Designing a minibinder against a bacterial DUF3168 domain-containing protein

A helical surface rich in alanine poses a chemical problem: its methyl groups offer little to grip, and the charged and amide side chains among them are costly to bury without partners. The site considered here, on a bacterial DUF3168 domain-containing protein, combines such a surface with nearby loops and the ends of the chain.

Target sequence: MKFEQAEAAVRAYFNTGWAARTPIAWPDVSFTPPNNATWVRFSMKNNDGYQASMGSPGSNRFRRVGMVYIDIFQPAGQGSIDARKKADIAHDIFLANTLPGITFSNINARDIGKDATGAYQWKVSAAFKYDRIA

Starting minibinder, 79 residues: HEEVALRLDFAARDPSGDLFRFVIDFAEEDPDSYRPVGLTLRDKDGRVLARMSEREFRRAVRRHPGAAPPALAALRAFS

Predicted complex (target, then binder):
Amino acid sequence: MKFEQAEAAVRAYFNTGWAARTPIAWPDVSFTPPNNATWVRFSMKNNDGYQASMGSPGSNRFRRVGMVYIDIFQPAGQGSIDARKKADIAHDIFLANTLPGITFSNINARDIGKDATGAYQWKVSAAFKYDRIA
Amino acid sequence: HEEVALRLDFAARDPSGDLFRFVIDFAEEDPDSYRPVGLTLRDKDGRVLARMSEREFRRAVRRHPGAAPPALAALRAFS
Repeated sequence: MKFEQAEAAVRAYFNTGWAARTPIAWPDVSFTPPNNATWVRFSMKNNDGYQASMGSPGSNRFRRVGMVYIDIFQPAGQGSIDARKKADIAHDIFLANTLPGITFSNINARDIGKDATGAYQWKVSAAFKYDRIA
Repeated sequence: HEEVALRLDFAARDPSGDLFRFVIDFAEEDPDSYRPVGLTLRDKDGRVLARMSEREFRRAVRRHPGAAPPALAALRAFS
């Protein structure tokens, strides 16, 4: 997969598993957080890759790795229970690991606590890997 | 009917709150060379509600802010 293809596939994978449970803030898309409902932010970071095979020009494997993050926000005054439930759902989406061509691993969920606006936050992270053939 | 190598789903809800999906099917012609071969609207159980052209799909998905960015990005990335 090319970089743009992998990102689109991971966004689709999360979107499908999330099943429109909350509004989602996508990278570089205008978004106004709701003041009375849980919402999430999707982000993705590519790390350094490496060549995983050699000696076959046009058919060599180049392994690409990185992290995907789901930040979960429950607005101030609504407690923290829904954010925790949503963190379990987001964690299980990546744990299922059913996206063809991309492998997720090291799925973690962290209780961040209240942010500067008083919203309660959880952060779910997953490592990913996929191959580019070139 | 072409062989589907990759299927991407994009969940959305109608005004009544019922779940449905925008679905793009891709064929792979060469390694990392994908082409869209099917654009459908499906219910929560996978039943096809409509088959669409790319123009119709883009127009329909844009009415759903949660699904539009990832769906449009996928059409761009795999074209």

Every structure here is a computed model, and every binding outcome is a prediction drawn from such models, not a measurement. Each round makes substitutions in the baseline, the best binder so far, and only an improvement is carried forward.

1. The binder with R13M/P69V is predicted to be comparable to the baseline. In its first strand, R13 hydrogen-bonds to the backbone of target A19 and A20, whereas methionine only grazes A20, and binder A11 also loses its contact with target A19. In the second helix, valine rests against target W26 and V29 as proline does. The arginine's hydrogen bonds appear dispensable, but neither substitution is kept.

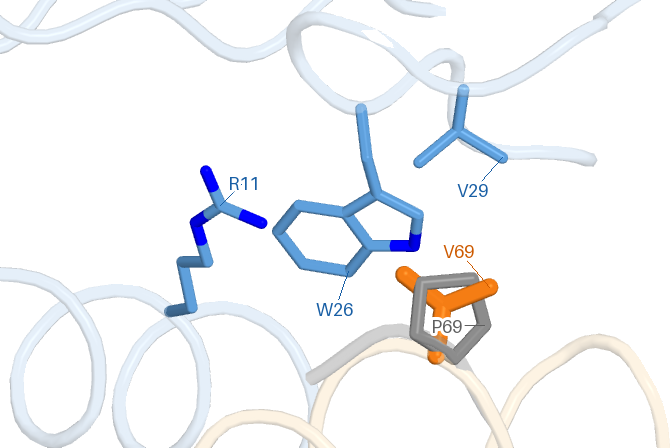
P69V beside target R11, W26 and V29, with the old side chain gray, the new one orange and target residues blue. Each close-up shows one of several predicted models, with close polar atoms joined by dashes; a bond that most other predictions lack is treated as absent in the text.

2. Following L8M/A11S, the binder is expected to bind about as strongly as before. Both sit in the first strand. Methionine adds target A8 to leucine's contacts with A9 and A12, while serine preserves the backbone hydrogen bond to target N15. Elsewhere, a hydrogen bond to target Q5 passes from binder D32 to A77, and binder P31 leaves target I133. Gains and losses may cancel, and the baseline stands.

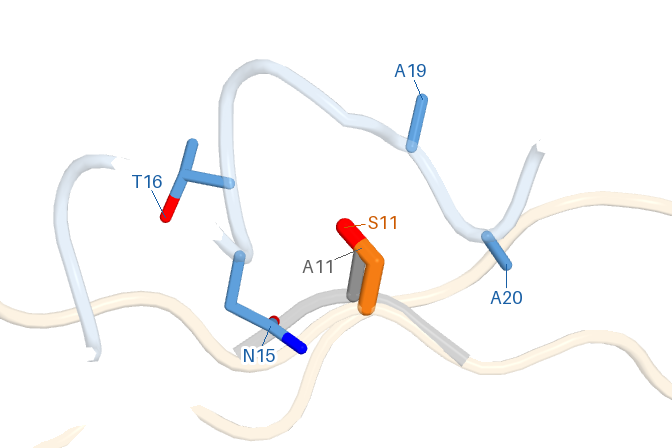
A11S with target N15, T16, A19 and A20.

3. For A11D/D32E, predicted binding is lower. The binder's loop residue D32 forms a salt bridge with target R132 and hydrogen-bonds to the backbone of M1 and I133. Glutamate keeps the charge but may overreach, while aspartate at binder position 11 brings a charge near target A19. The variant cannot be placed reliably, so either could be responsible.

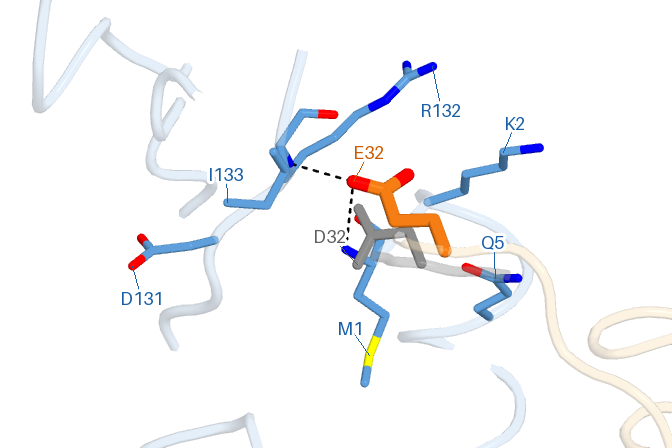
D32E with target M1, Q5, R132 and I133.

4. As for L8N/D9H, the binder is modelled to bind far more loosely. In the baseline's first strand, L8 covers target A9 and A12, and D9 lies against target T16 with a backbone hydrogen bond. A polar asparagine seems a poor cover for methyl groups, and histidine may fit badly, but there is no dependable structure to separate these effects.

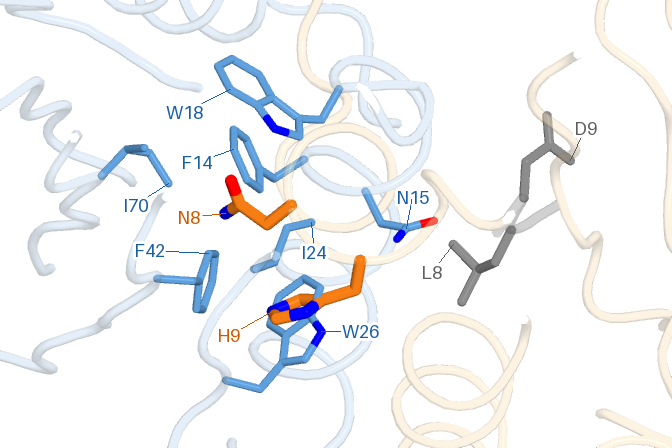
L8N/D9H laid onto the baseline pose, with target residues including F14, N15, W18 and W26.

5. With R21Q/P69M in place, the prediction is that the binder plausibly binds worse. Its R21, in the second strand, has no lasting target contact, while its P69 meets target W26 and V29. A long, flexible methionine may suit that spot less than compact proline or valine. The binding geometry is uncertain, however, and losing the arginine could matter indirectly.

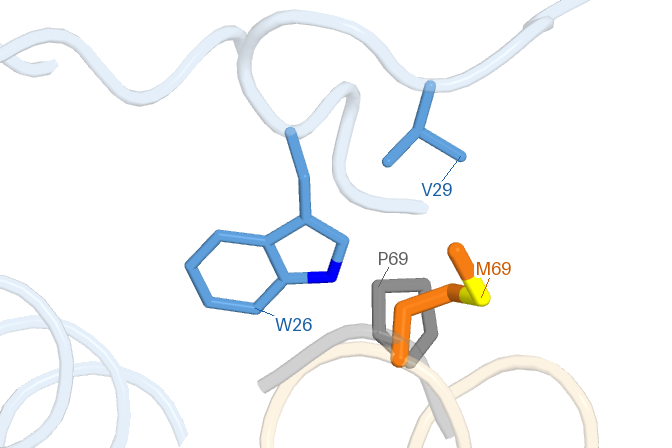
P69M with target W26 and V29.

6. When it comes to D32T/A74E, predicted binding gets much worse. Threonine cannot reproduce the salt bridge to target R132. In the binder's second helix, A74 just brushes target A8, so glutamate would bring bulk and charge toward a nonpolar spot. Both explanations are inferences, since no convincing complex emerges.

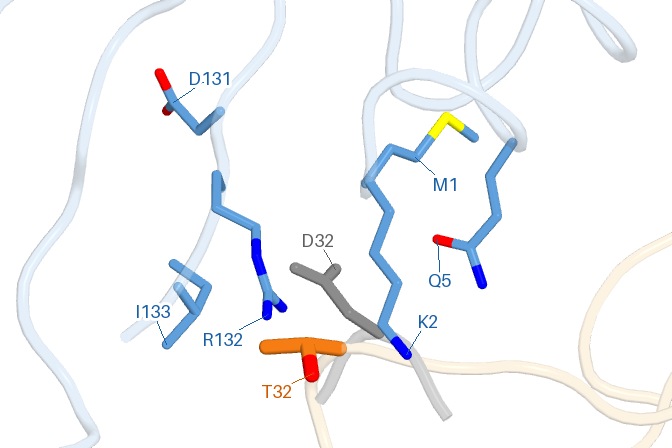
D32T laid onto the baseline pose, with target M1, Q5, R132 and I133.

7. The binder with A73Y is predicted to be a far stronger hit than the baseline. Alanine at this second-helix position scarcely reaches target A8, but tyrosine lies across E7, A8 and R11. Its ring probably fills the space over the small alanine, between the carbon stems of two long side chains. Binder A11 and F78 also gain contacts with target T16 and A8, respectively, while binder A77 loses target Q5. A73Y enters the baseline.

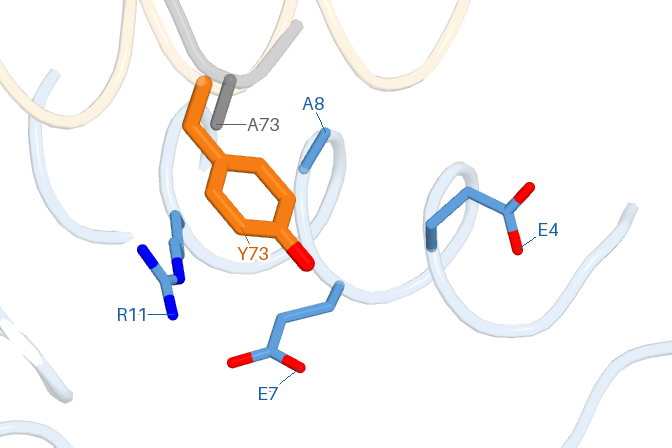
A73Y with target E4, E7, A8 and R11.

8. Following F10Y/A67K, the binder is expected to bind far more weakly. Its first-strand F10 rests on target A12, where an added hydroxyl might be buried without a partner. Its second-helix A67 skims target N15, and lysine might crowd that approach. The variant finds no clear placement, and neither substitution can be singled out.

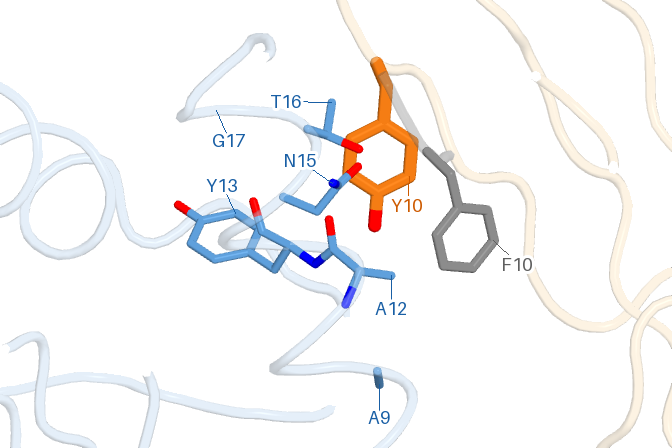
F10Y laid onto the baseline pose, with target A9, A12, Y13 and T16.

9. For P31D, computed binding is lower. Proline and aspartate at this binder loop position both touch target I133, so the contacts do not explain the decline. The baseline keeps its proline.

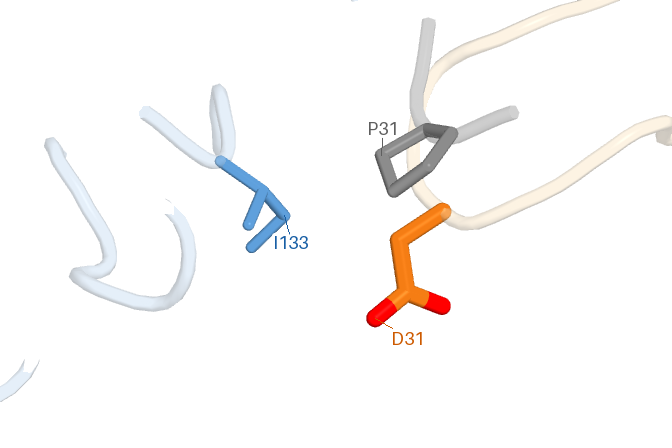
P31D with target I133.

10. With A11P/Y34P, the binder is predicted to hold the target far more loosely. Binder A11 makes a backbone hydrogen bond to target N15, and Y34, in the third strand, leans on target Q5. Proline lacks an amide hydrogen and fits poorly in most strands, so either substitution could disturb the binder's sheet. No trustworthy pose is available to check this.

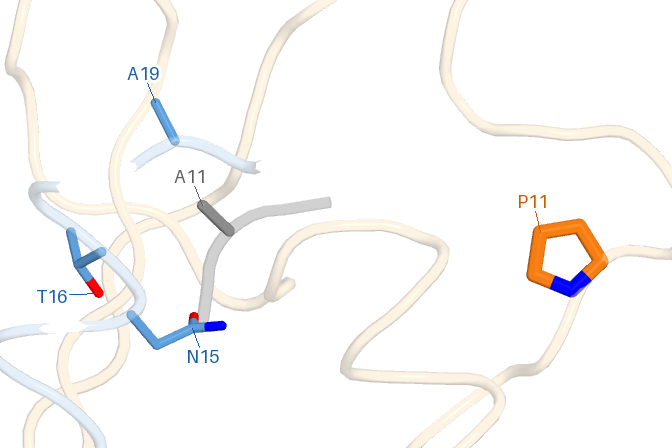
A11P laid onto the baseline pose, with target N15, T16 and A19.

11. With D9P in place, the binder plausibly binds much worse, according to the prediction. Here a single substitution is enough to leave the complex unresolved. Binder D9 hydrogen-bonds through its backbone to target T16, and proline probably removes that bond or bends the strand that presents it.

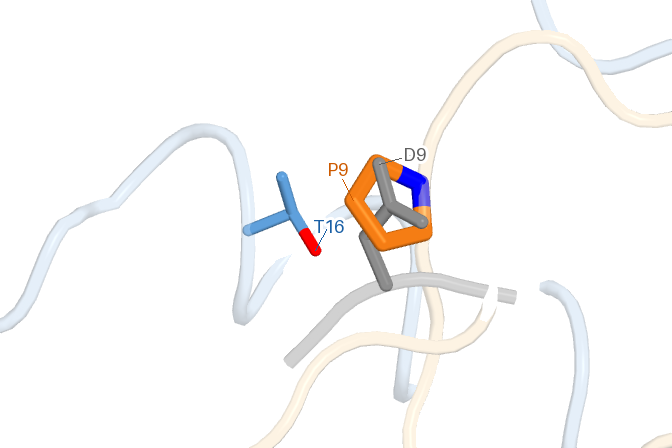
D9P with target T16.

12. Turning to G66A/Y73A, modelled binding gets far worse. Alanine at binder loop position 66 retains glycine's backbone hydrogen bond to target N15. Removing the tyrosine reduces its coverage of target E7, A8 and R11 to a glancing touch on A8, and binder F78 loses A8 too. Since round 7 isolates the tyrosine's benefit, its loss is the likely cause.

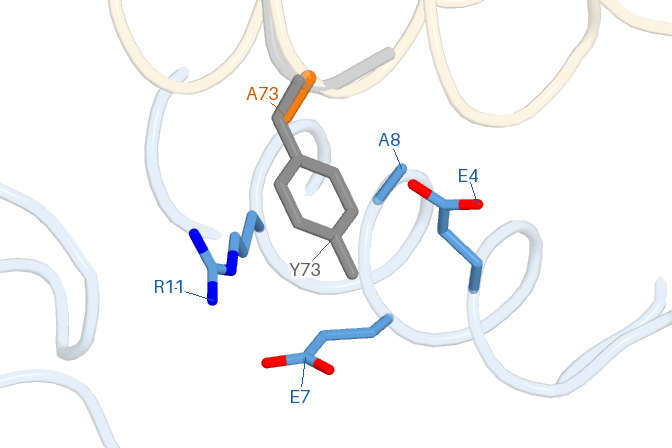
Y73A with target E4, E7, A8 and R11.

13. The binder with A11N is a far weaker predicted hit than the baseline. Its alanine sits against target T16 while bonding through the backbone to N15, and asparagine yields no reliable arrangement. Serine is tolerated in round 2, whereas the variants carrying aspartate or proline also decline. Together these suggest a need for a small side chain on an unobstructed backbone.

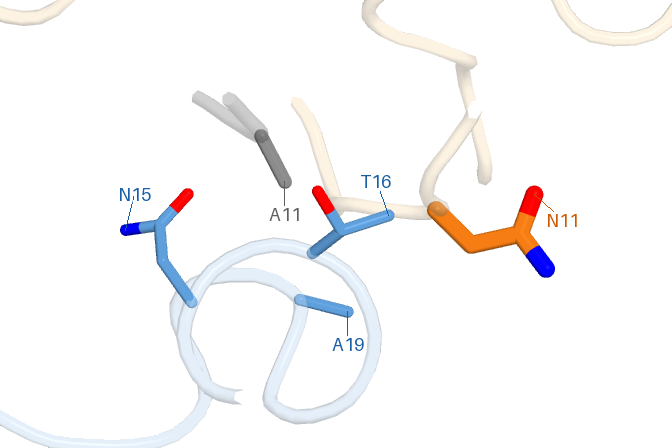
A11N laid onto the baseline pose, with target N15, T16 and A19.

14. Following Y34W/G66A, the binder is expected to bind more strongly. Tryptophan keeps the third strand's contact with target Q5 and extends to M1, whose flexible thioether side chain suits a broad aromatic ring. Binder A66 keeps the bond to target N15 and may stiffen its loop. Binder D32 gains packing against target I133, while binder F78 loses target A8. Neither substitution is tested alone, so they share the credit, and both join Y73 in the baseline.

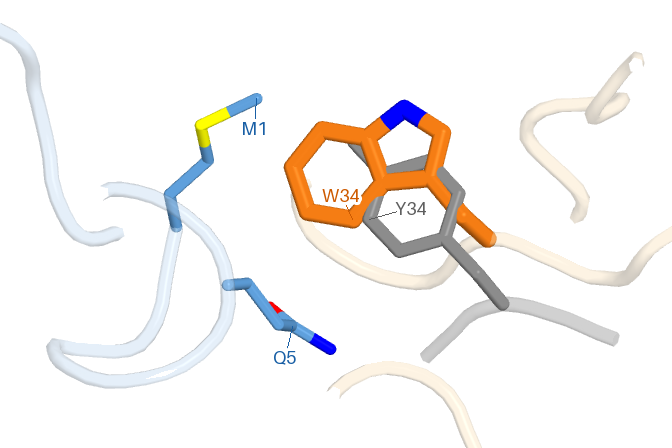
Y34W with target M1 and Q5.

15. For P31D/S53T, predicted binding is roughly steady. Aspartate again preserves the contact with target I133, and neither residue at binder loop position 53 consistently meets the target. The penalty of round 9 is not apparent, perhaps owing to the new baseline or to S53T. The pair is not kept.

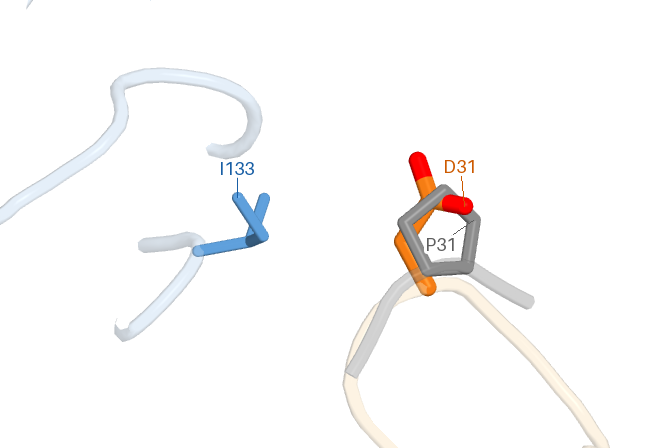
P31D beside target I133.

16. As for P31D/H64Y, the binder is modelled to bind much like the baseline. The contact with target I133 persists, and tyrosine at binder loop position 64, like histidine, makes no stable target contact. A larger ring seems to offer little without a surface to meet, and the baseline is unchanged.

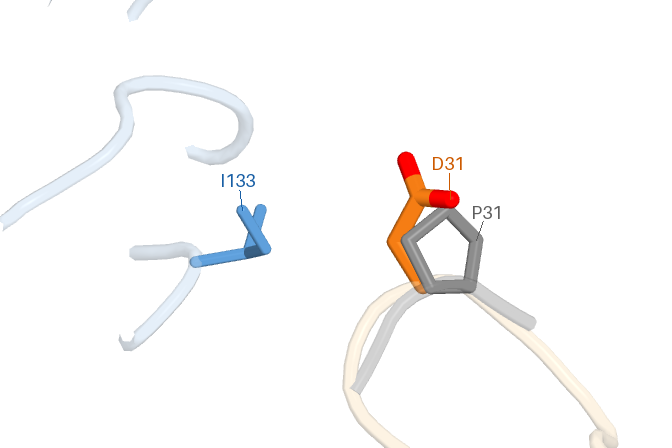
A close view of P31D and target I133.

17. With D9P placed in the current baseline, the prediction is again that the binder plausibly binds far worse. The backbone hydrogen bond to target T16 is at stake as in round 11, and again no credible pose results. The gain from Y34W/G66A apparently cannot offset a disturbed first strand.

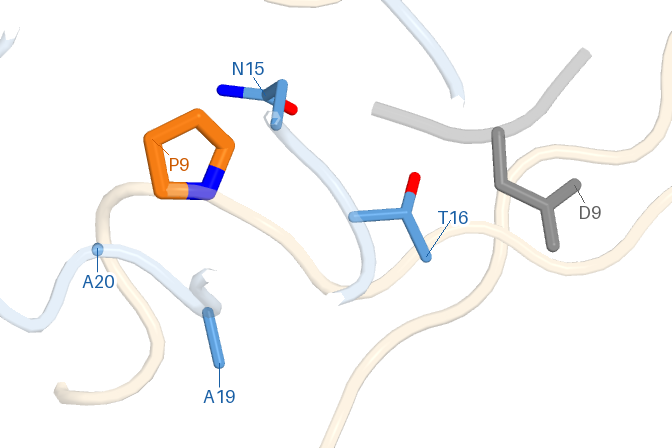
D9P laid onto the baseline pose, with target N15, T16, A19 and A20.

The best design is that of round 14, carrying Y34W/G66A/A73Y. It is predicted to bind far better than the starting binder, and its interface is modelled with confidence.

Final sequence: HEEVALRLDFAARDPSGDLFRFVIDFAEEDPDSWRPVGLTLRDKDGRVLARMSEREFRRAVRRHPAAAPPALYALRAFS

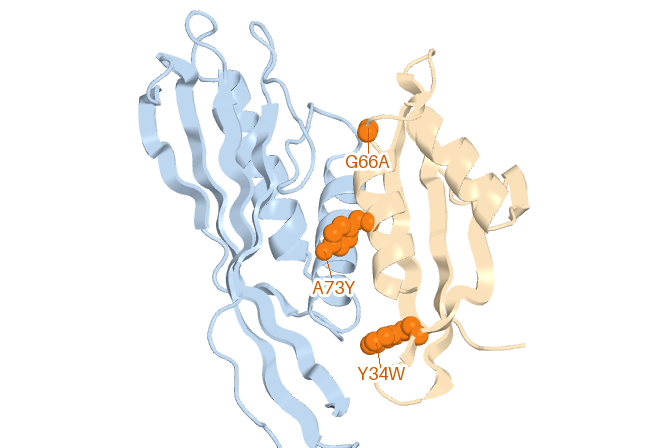
The whole final complex, with the target pale blue, the binder pale orange and the Y34W/G66A/A73Y side chains as orange spheres.

The predictions favor a binder that combines aromatic coverage with close backbone contact. The clearest gain is tyrosine at binder position 73, spanning target E7, A8 and R11. Tryptophan at 34, over target M1 and Q5, is favored jointly with alanine at 66. In the binder's first strand, nonpolar L8 and F10 cover the target's alanines, while positions 9 and 11 hydrogen-bond through the backbone to target T16 and N15, with 11 best kept as small as alanine or serine. Binder D32 ties together the target's chain ends and pairs with R132, and the binder's compact P69 and P70 meet target W26.

The predictions most directly disfavor proline at binder position 9 and asparagine at 11. Paired substitutions also argue, less specifically, against proline at 11 or 34, added polarity at 8 or 10, replacing D32, methionine at 69, and long charged side chains at 67 or 74. Overall, they favor adding aromatic surface where it can reach the target while leaving the strand's hydrogen bonds and the loop's salt bridge intact.